Researcher: The nanobody covers a patch of beta strands and an adjoining loop on a bacterial N-acetylglutamate synthase.

The target sequence is MTFALSYDGRRFCGVSNSETGEVSDQTVFHYFQDGDILRADYAGGDVLRGTMIGLVLPDGGLEFHYQHLNRAREVRIGRCVSRPEILPDGRIRLHESWQWLDGDRQTGTSVVEELPGS

The starting nanobody is QVQLVESGGGVVQPGRSLRLSCAASGSFSSINIMGWYRQAPGKQRELVASIFVPDGFTNYADSVKGRFTISRDNSKNTMYLQMNSLKPEDTAVYYCYANVYYRDSSGRNEVEKYWGQGTQVTVSS

In silico complex, binder last:
């Protein structure tokens, strides 16, 4: 299987989010990839500690579950589909459609964008 | 633009079944999530069921789990909600929604949410 993109070792931050989302521009993500398995850790803003696990699709999109501890010390659980945009400088912007899997199960959208390289 | 067309609502007695349909049409790159929300008078719109289109992962409100089933016909961009064992508290306007992704040759990339017009479901003796 050949993947369009590799997410391994890339860092992202929040750009925008729906009102019911908890990720913000202070939230930083560290993505890792092993074959088609995606994982990530994230924290910042309203998120104390978060993790993601899921799959990289053949077209470079992502499907994953996410879970995090928020500032109110509640565990929140959700699922997301991400669609990649390649920026002119080669960085990735992810257009995300998410839904909480707990509580009232609200849906939302967000954008996260790769941080400039080291 | 995406248009969502619902059908299948009506008036039924408690314990009976209905099947709702939602057809998506228009210009888009891909559909990410489709689903059903409902709104009873005086209440906020709430999720009923949703499906993540790429892999078919489904999600249900606790109040309908085990009674309602969401499904999708990939070839027609049509989603269904089978509603069994209907109860008076299921009475509401049911809205189809879709979350779609656009990628065009101008370099635009965006996710947009779309709603149908709603279809009334009434469960009463």
């Amino acid at each position: 299987m050949t993947f369009a993109l590799s997410y391994d070792g890339r860092r992202f931050c929040g750009v925008s989010n729906s009102e019911t989302g908890e990720v913000s521009d202070q939230t930083v993500f560290h993505y890792f990839q092993d074959g088609d398995i995606l994982r990530a850790d994230y924290a910042g803003g309203d998120v104390l500690r978060g993790t993601m696990i899921g799959l990289v699709l053949p077209d470079g999109g992502l499907e994953f579950h996410y879970q995090h501890l928020n500032r109110a010390r509640e565990v929140r659980i959700g699922r997301c589909v991400s669609r990649p945009e390649i920026l002119p400088d080669g960085r990735i912007r992810l257009h995300e459609s998410w839904q909480w899997l707990d509580g009232d199960r609200q849906t939302g959208t967000s954008v996260v964008e790769e941080l400039p390289g080291s | 633009q995406v248009q969502l067309v619902e059908s299948g609502g009506g008036v039924v007695q408690p314990g009976r079944s209905l099947r709702l349909s939602c057809a998506a049409s228009g210009s888009f790159s891909s559909i990410n999530i489709m689903g059903w929300y409902r709104q009873a008078p005086g209440k906020q719109r709430e999720l009923v069921a949703s499906i993540f289109v790429p892999d078919g992962f489904t999600n249900y409100a606790d109040s309908v789990k085990g009674r309602f089933t969401i499904s999708r016909d990939n070839s027609k961009n049509t989603m269904y909600l089978q509603m069994n064992s209907l109860k008076p508290e299921d009475t509401a306007v049911y809205y189809c929604y879709a979350n779609v992704y656009y990628r065009d040759s101008s370099g635009r990339n965006e996710v947009e949410k779309y709603w149908g017009q709603g279809t009334q479901v009434t469960v009463s003796s």

Numbering runs sequentially along each chain, without an antibody scheme. What holds the two together?

Modeller: CDR2 lies over the target's R79, V81 and Q99, CDR1 meets V81, R83 and S97, and CDR3 covers R83, E85 and H95. The framework reaches the target's R105 and T107. All structures and effects here are computed, and none is measured experimentally.

Researcher: What does I33T/E110K do to the binder?

Modeller: Predicted affinity falls sharply. I33 in CDR1 rests against the target's S97, while E110 in CDR3 only grazes its H95. Threonine offers less nonpolar surface and lysine reverses a charge, but the mutant has no reliable pose to show which matters.

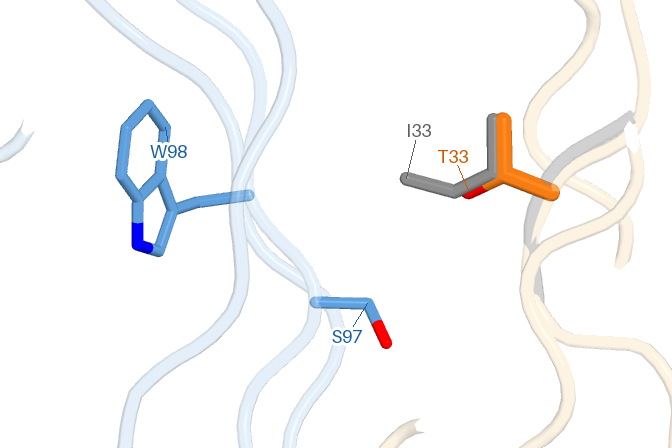
I33T, overlaid on the earlier pose near target S97 and W98, with the old side chain gray, the new one orange and target residues blue. Dashes in these pictures mark polar contacts in a single prediction; a bond that most other predictions lack is treated as absent in the text.

Researcher: And N32A/Y101F/N109S?

Modeller: This mutant is a poorer predicted binder. In CDR1, N32 hydrogen-bonds to the target's R83 and S97, whereas alanine only brushes V81 and S97. In CDR3, the ring at 101 leaves target H95 for V81 and S82 while keeping R83, and S109 adds a backbone hydrogen bond to H95. The lost CDR1 contacts may outweigh that gain.

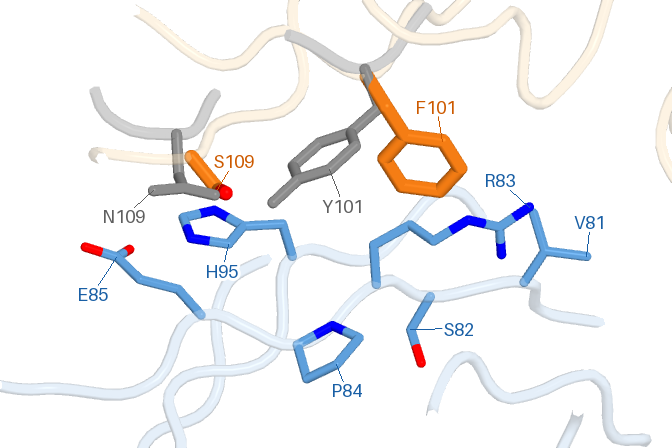
Y101F and N109S beside target V81, R83, E85 and H95.

Researcher: What about Y101F alone?

Modeller: It is expected to be a much weaker binder. Tyrosine lies against the target's R83 and H95, and with phenylalanine no dependable pose emerges. Only a hydroxyl is removed, and the starting contacts don't explain so large an effect.

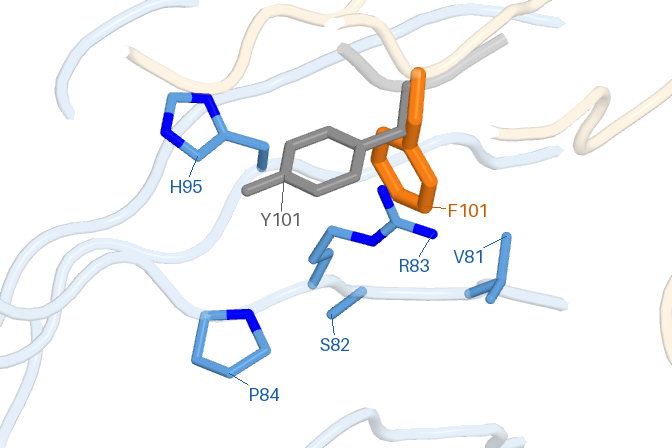
Y101F near target R83, P84 and H95.

Researcher: How does F52L/D55F in CDR2 fare?

Modeller: Predicted affinity decreases steeply. F52 spreads across the target's R79, C80, V81 and Q99, and D55 forms a salt bridge with R79, despite lying near the like-charged E63. The mutant gives up both the ring at 52 and that charge pair. Either could matter, and its placement is too uncertain to say more.

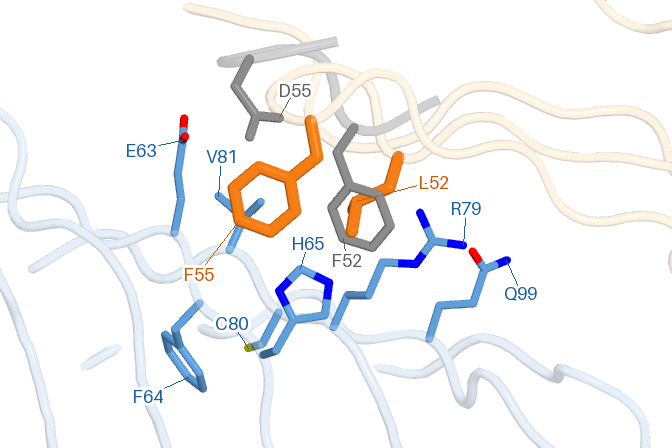
F52L and D55F near target E63, R79, V81 and Q99.

Researcher: Suppose CDR3 takes Y101F/N109S/E110K.

Modeller: Predicted affinity rises, and this becomes the current lead. F101 keeps the tyrosine's contacts with target R83 and H95. S109 stays against E85 and H95 and adds a backbone hydrogen bond to H95, which K110, like the glutamate, hardly reaches. The binder's N59 also settles against target Q99. The smaller serine may let the loop sit closer, but the gain belongs to the combination, especially as Y101F alone fared badly.

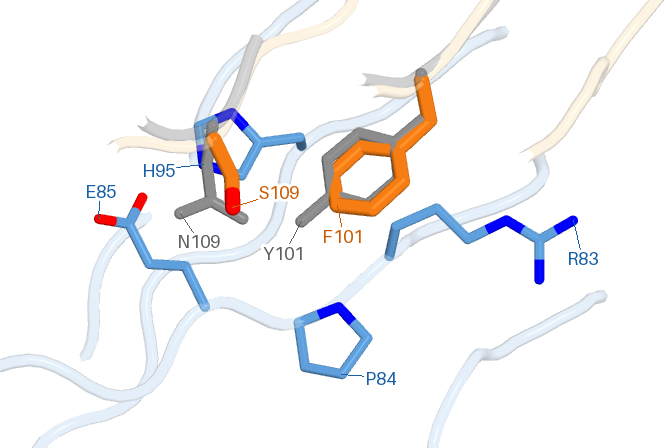
N109S and Y101F beside target R83, E85 and H95.

Researcher: On that lead, what comes of I31R/I33D/D55Q?

Modeller: A far poorer predicted binder, with no trustworthy pose. I31 skims the target's R83, so arginine could bring like charges together. Aspartate puts a charge where I33 nestles against target S97 and W98, and glutamine cannot reproduce D55's salt bridge to R79. Any of these could contribute.

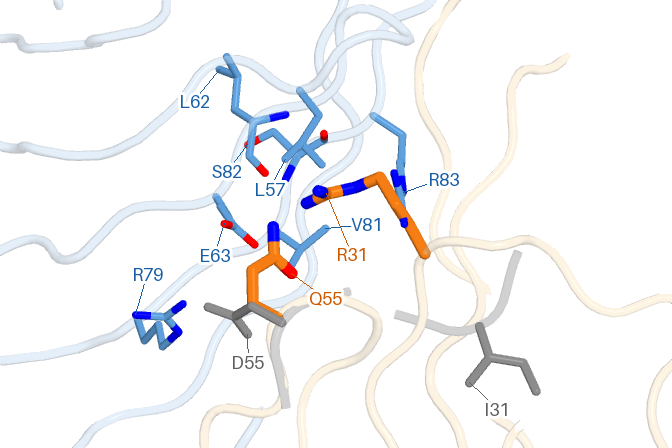
D55Q and I31R, overlaid on the earlier pose near target E63, R79 and R83.

Researcher: And F101W?

Modeller: Predicted affinity is lower. Phenylalanine touches both R83 and H95 on the target, but tryptophan keeps only R83. The binder's S109 gains a hydrogen bond to H95 yet leaves E85, while its Y37 loses a bond to the T107 backbone and its N59 stops packing against Q99. The larger ring probably disturbs the fit.

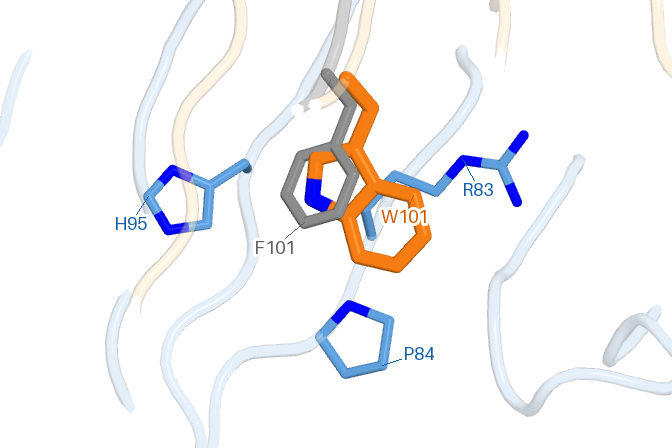
F101W beside target R83, P84 and H95.

Researcher: What happens with N32Q/S50Y/F57E?

Modeller: Predicted affinity falls a long way, and the binding position becomes uncertain. Glutamine lengthens the side chain that bonds to target R83 and S97. In CDR2, tyrosine adds bulk where little S50 bonds to target Q99, and glutamate replaces a ring lying on H65, R79 and L101. Crowding and lost packing are both plausible causes.

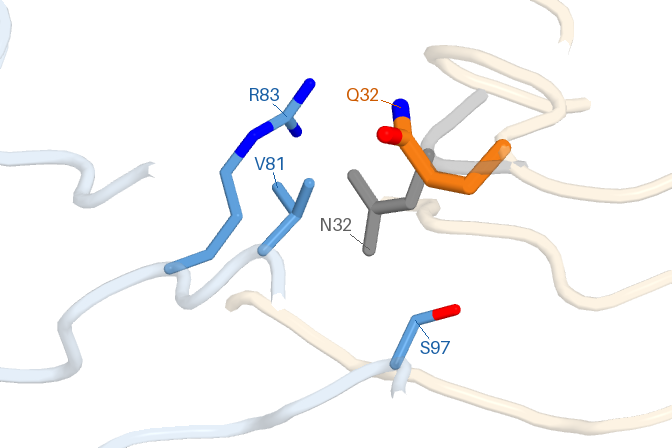
N32Q near target V81, R83 and S97.

Researcher: How about N99D in CDR3?

Modeller: It is expected to be a stronger binder. In the current lead, N99 simply rests on the target's S97, whereas aspartate also hydrogen-bonds to it. A carboxylate is a good acceptor for a serine hydroxyl, which may explain the gain. It comes even though the binder's Y97 loses a bond to target T107, and its V111 and K113 lose contact with T109. N99D is carried forward.

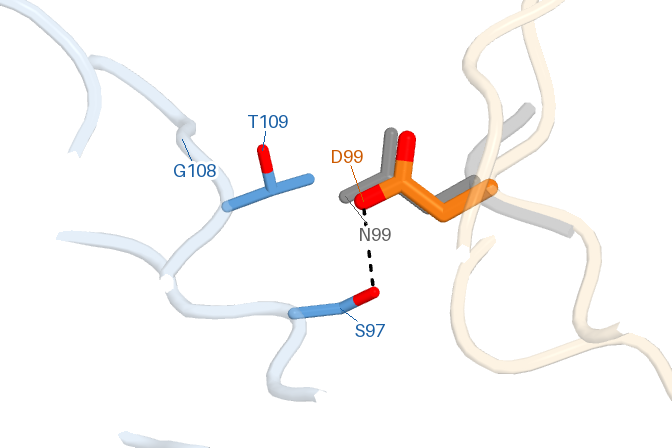
N99D with target S97, G108 and T109.

Researcher: What does F101D/G107R do in the same loop?

Modeller: Predicted affinity is much lower, and the binder adopts a different pose. D101 abandons the target's R83 and H95 for a hydrogen bond to T109. The binder's G107 was just within reach of target E85, but arginine bonds to V15 and N17 and forms a salt bridge with D25. These contacts apparently cannot make up for the original arrangement.

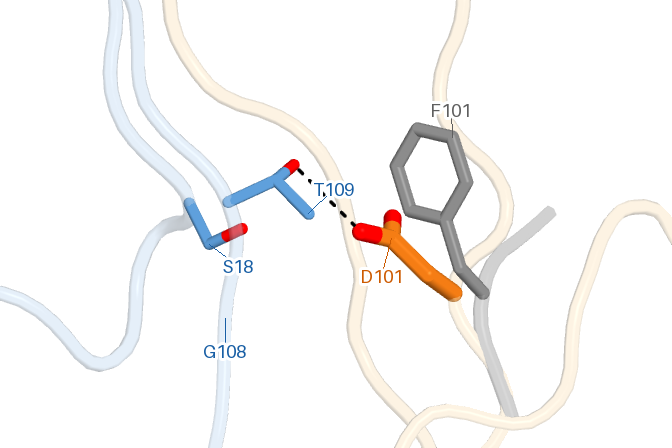
F101D near target S18, G108 and T109, with the old binder overlaid on the new pose.

Researcher: And D55S/F101Y?

Modeller: Predicted affinity is essentially unchanged, so the current lead stays. Serine trades the salt bridge for hydrogen bonds to the target's R79 and E63, and removes the like-charge pairing with E63. Tyrosine keeps target R83 and H95 and bonds to the P84 backbone. Both mutations may be neutral, or their effects may cancel.

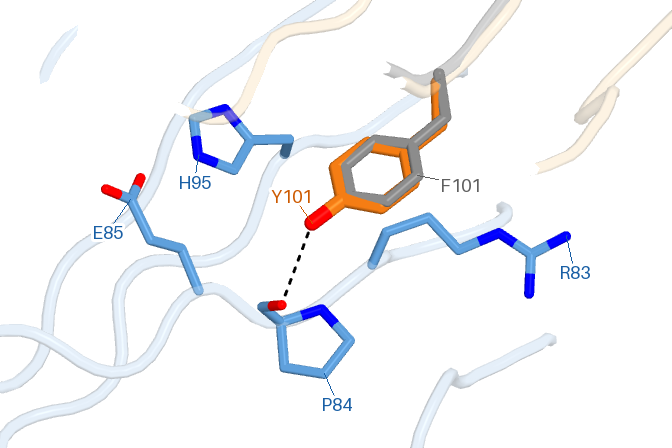
F101Y beside target R83, P84 and H95.

Researcher: Where does N32L/Y102F leave the binder?

Modeller: Predicted affinity increases, making this the current lead. Leucine gives up N32's hydrogen bonds but lies against the target's V81, R83 and S97. Nonpolar bulk plausibly suits the valine and the arginine's hydrocarbon stem. The binder also gains packing from I33 to W98 and hydrogen bonds from Y37 to Q106 and from the S109 backbone to E85. Position 102 in CDR3 has no lasting target contact with either ring, though it could contribute indirectly.

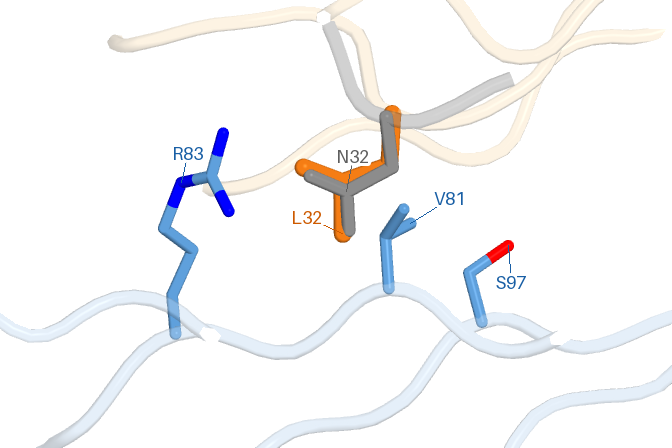
N32L beside target V81, R83 and S97.

Researcher: What about S30Y/L32D/F101M?

Modeller: That is expected to be a far weaker binder, and it finds no convincing pose. Tyrosine adds bulk in CDR1, where S30 only brushes target R83. Aspartate brings a charge next to the target's nonpolar V81, and methionine replaces the flat ring against R83 and H95. Their separate effects are unknown.

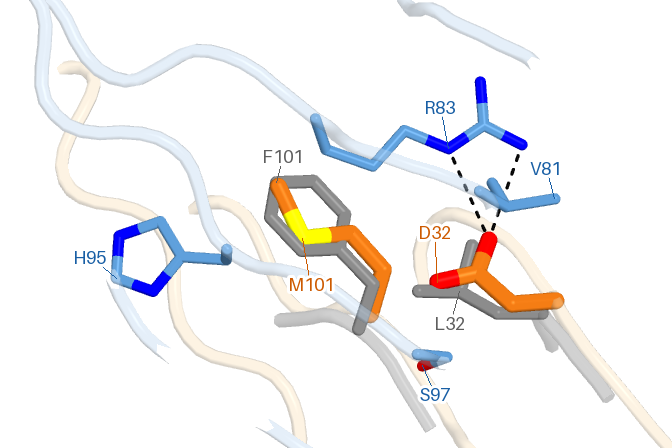
L32D and F101M near target V81, R83, H95 and S97.

Researcher: And F52L/N59G/F101L?

Modeller: Predicted affinity decreases greatly, again without a reliable pose. The leucines remove the rings over the target's R79 to V81 and against its R83 and H95. Glycine deletes the side chain of CDR2's N59, a residue that bonds to target Q99, R105 and the W100 backbone and touches L101. The mutant probably loses several supports at once.

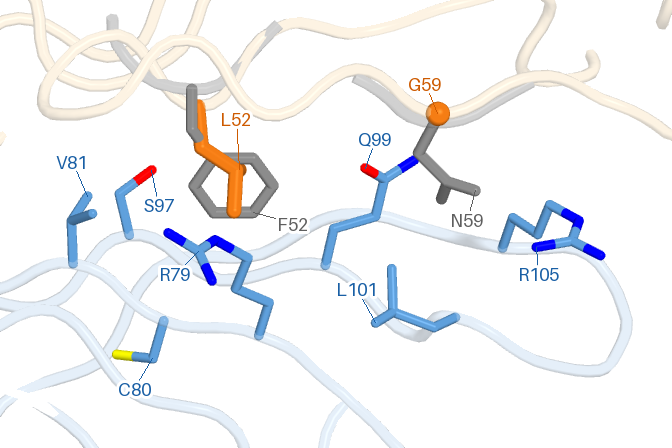
F52L and N59G, overlaid on the earlier pose near target R79, V81, Q99 and R105.

Researcher: What does F101D do by itself?

Modeller: It makes a much poorer predicted binder. Aspartate forms a salt bridge with the target's R83 but loses H95, and the binder's R108 replaces S109 in packing against target E85. A charge pair seems a poor substitute for a ring spanning R83 and H95.

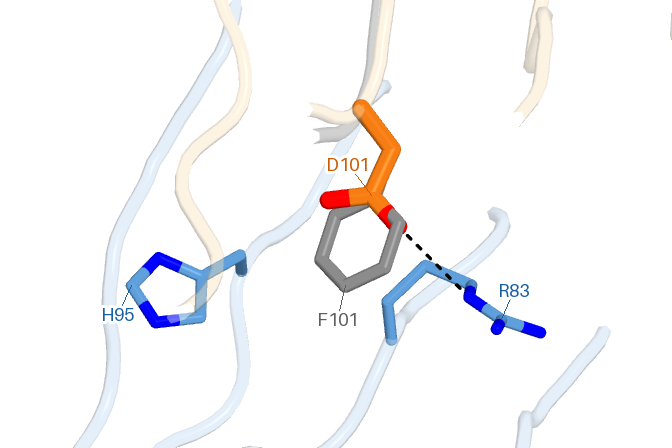
F101D beside target R83 and H95.

Researcher: How does L32I/D55E/R108P fare?

Modeller: Predicted affinity is far lower, and the pose is unresolved. Isoleucine branches closer to the backbone than the leucine covering target V81, R83 and S97. Glutamate extends the charge sitting between target R79 and E63. Proline constrains CDR3 where R108 grazes target E85. Shape may matter even when chemistry is conserved, though no single mutation can be blamed.

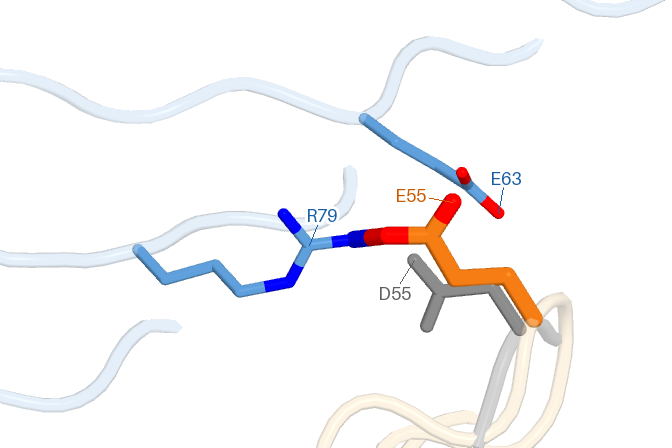
D55E near target E63 and R79.

Researcher: And D55A?

Modeller: Predicted affinity falls markedly. Alanine removes the like charge beside the target's E63 and makes a backbone hydrogen bond to it, but the salt bridge to R79 is gone. The serine-bearing mutant still bonded to R79 and held level, albeit alongside F101Y, which suggests that a polar link to this arginine matters.

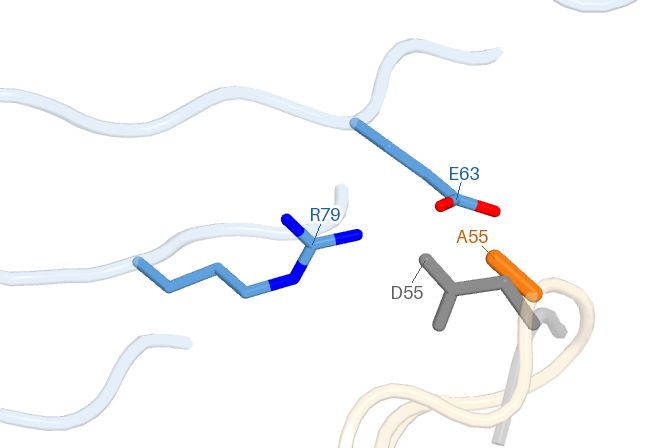
D55A beside target E63 and R79.

Researcher: Which design comes out best overall?

Modeller: The one carrying N32L/N99D/Y101F/Y102F/N109S/E110K. It has a confidently modelled interface and is expected to be a much stronger binder than the starting nanobody.

Its sequence is QVQLVESGGGVVQPGRSLRLSCAASGSFSSILIMGWYRQAPGKQRELVASIFVPDGFTNYADSVKGRFTISRDNSKNTMYLQMNSLKPEDTAVYYCYADVFFRDSSGRSKVEKYWGQGTQVTVSS

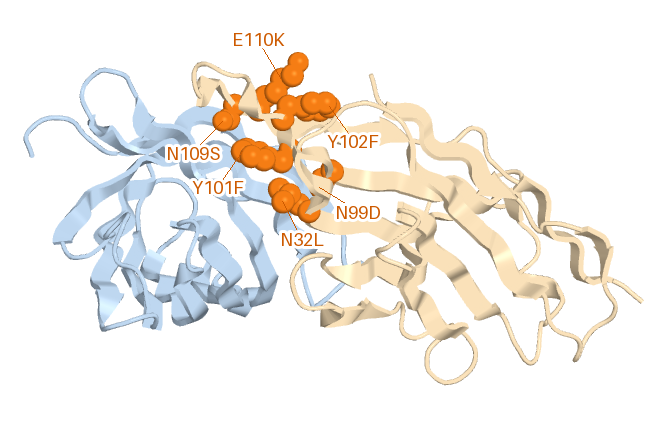
The final complex, with the target pale blue, the binder pale orange and side chains that differ from the start as orange spheres.

Researcher: So what does this target want from a binder?

Modeller: The predictions favor packing across its strands, supported by short polar side chains. On the binder, that means leucine at 32 against target V81 and R83, and phenylalanine, or possibly tyrosine, at 101 spanning R83 and H95. They favor aspartate at 99 bonding to target S97, and aspartate, or perhaps serine, at 55 reaching R79. Serine at 109 fits against target E85 and H95, with K110 as part of the same favorable combination.

The binder's I33, S50, F52, F57 and N59 look worth keeping, though they were changed only alongside other residues. Its framework contacts, from Y37 to target T107 and from D62 to R105, persist but are untested. The clearest things to avoid, by these predictions, are aspartate or tryptophan at binder position 101 and alanine at 55.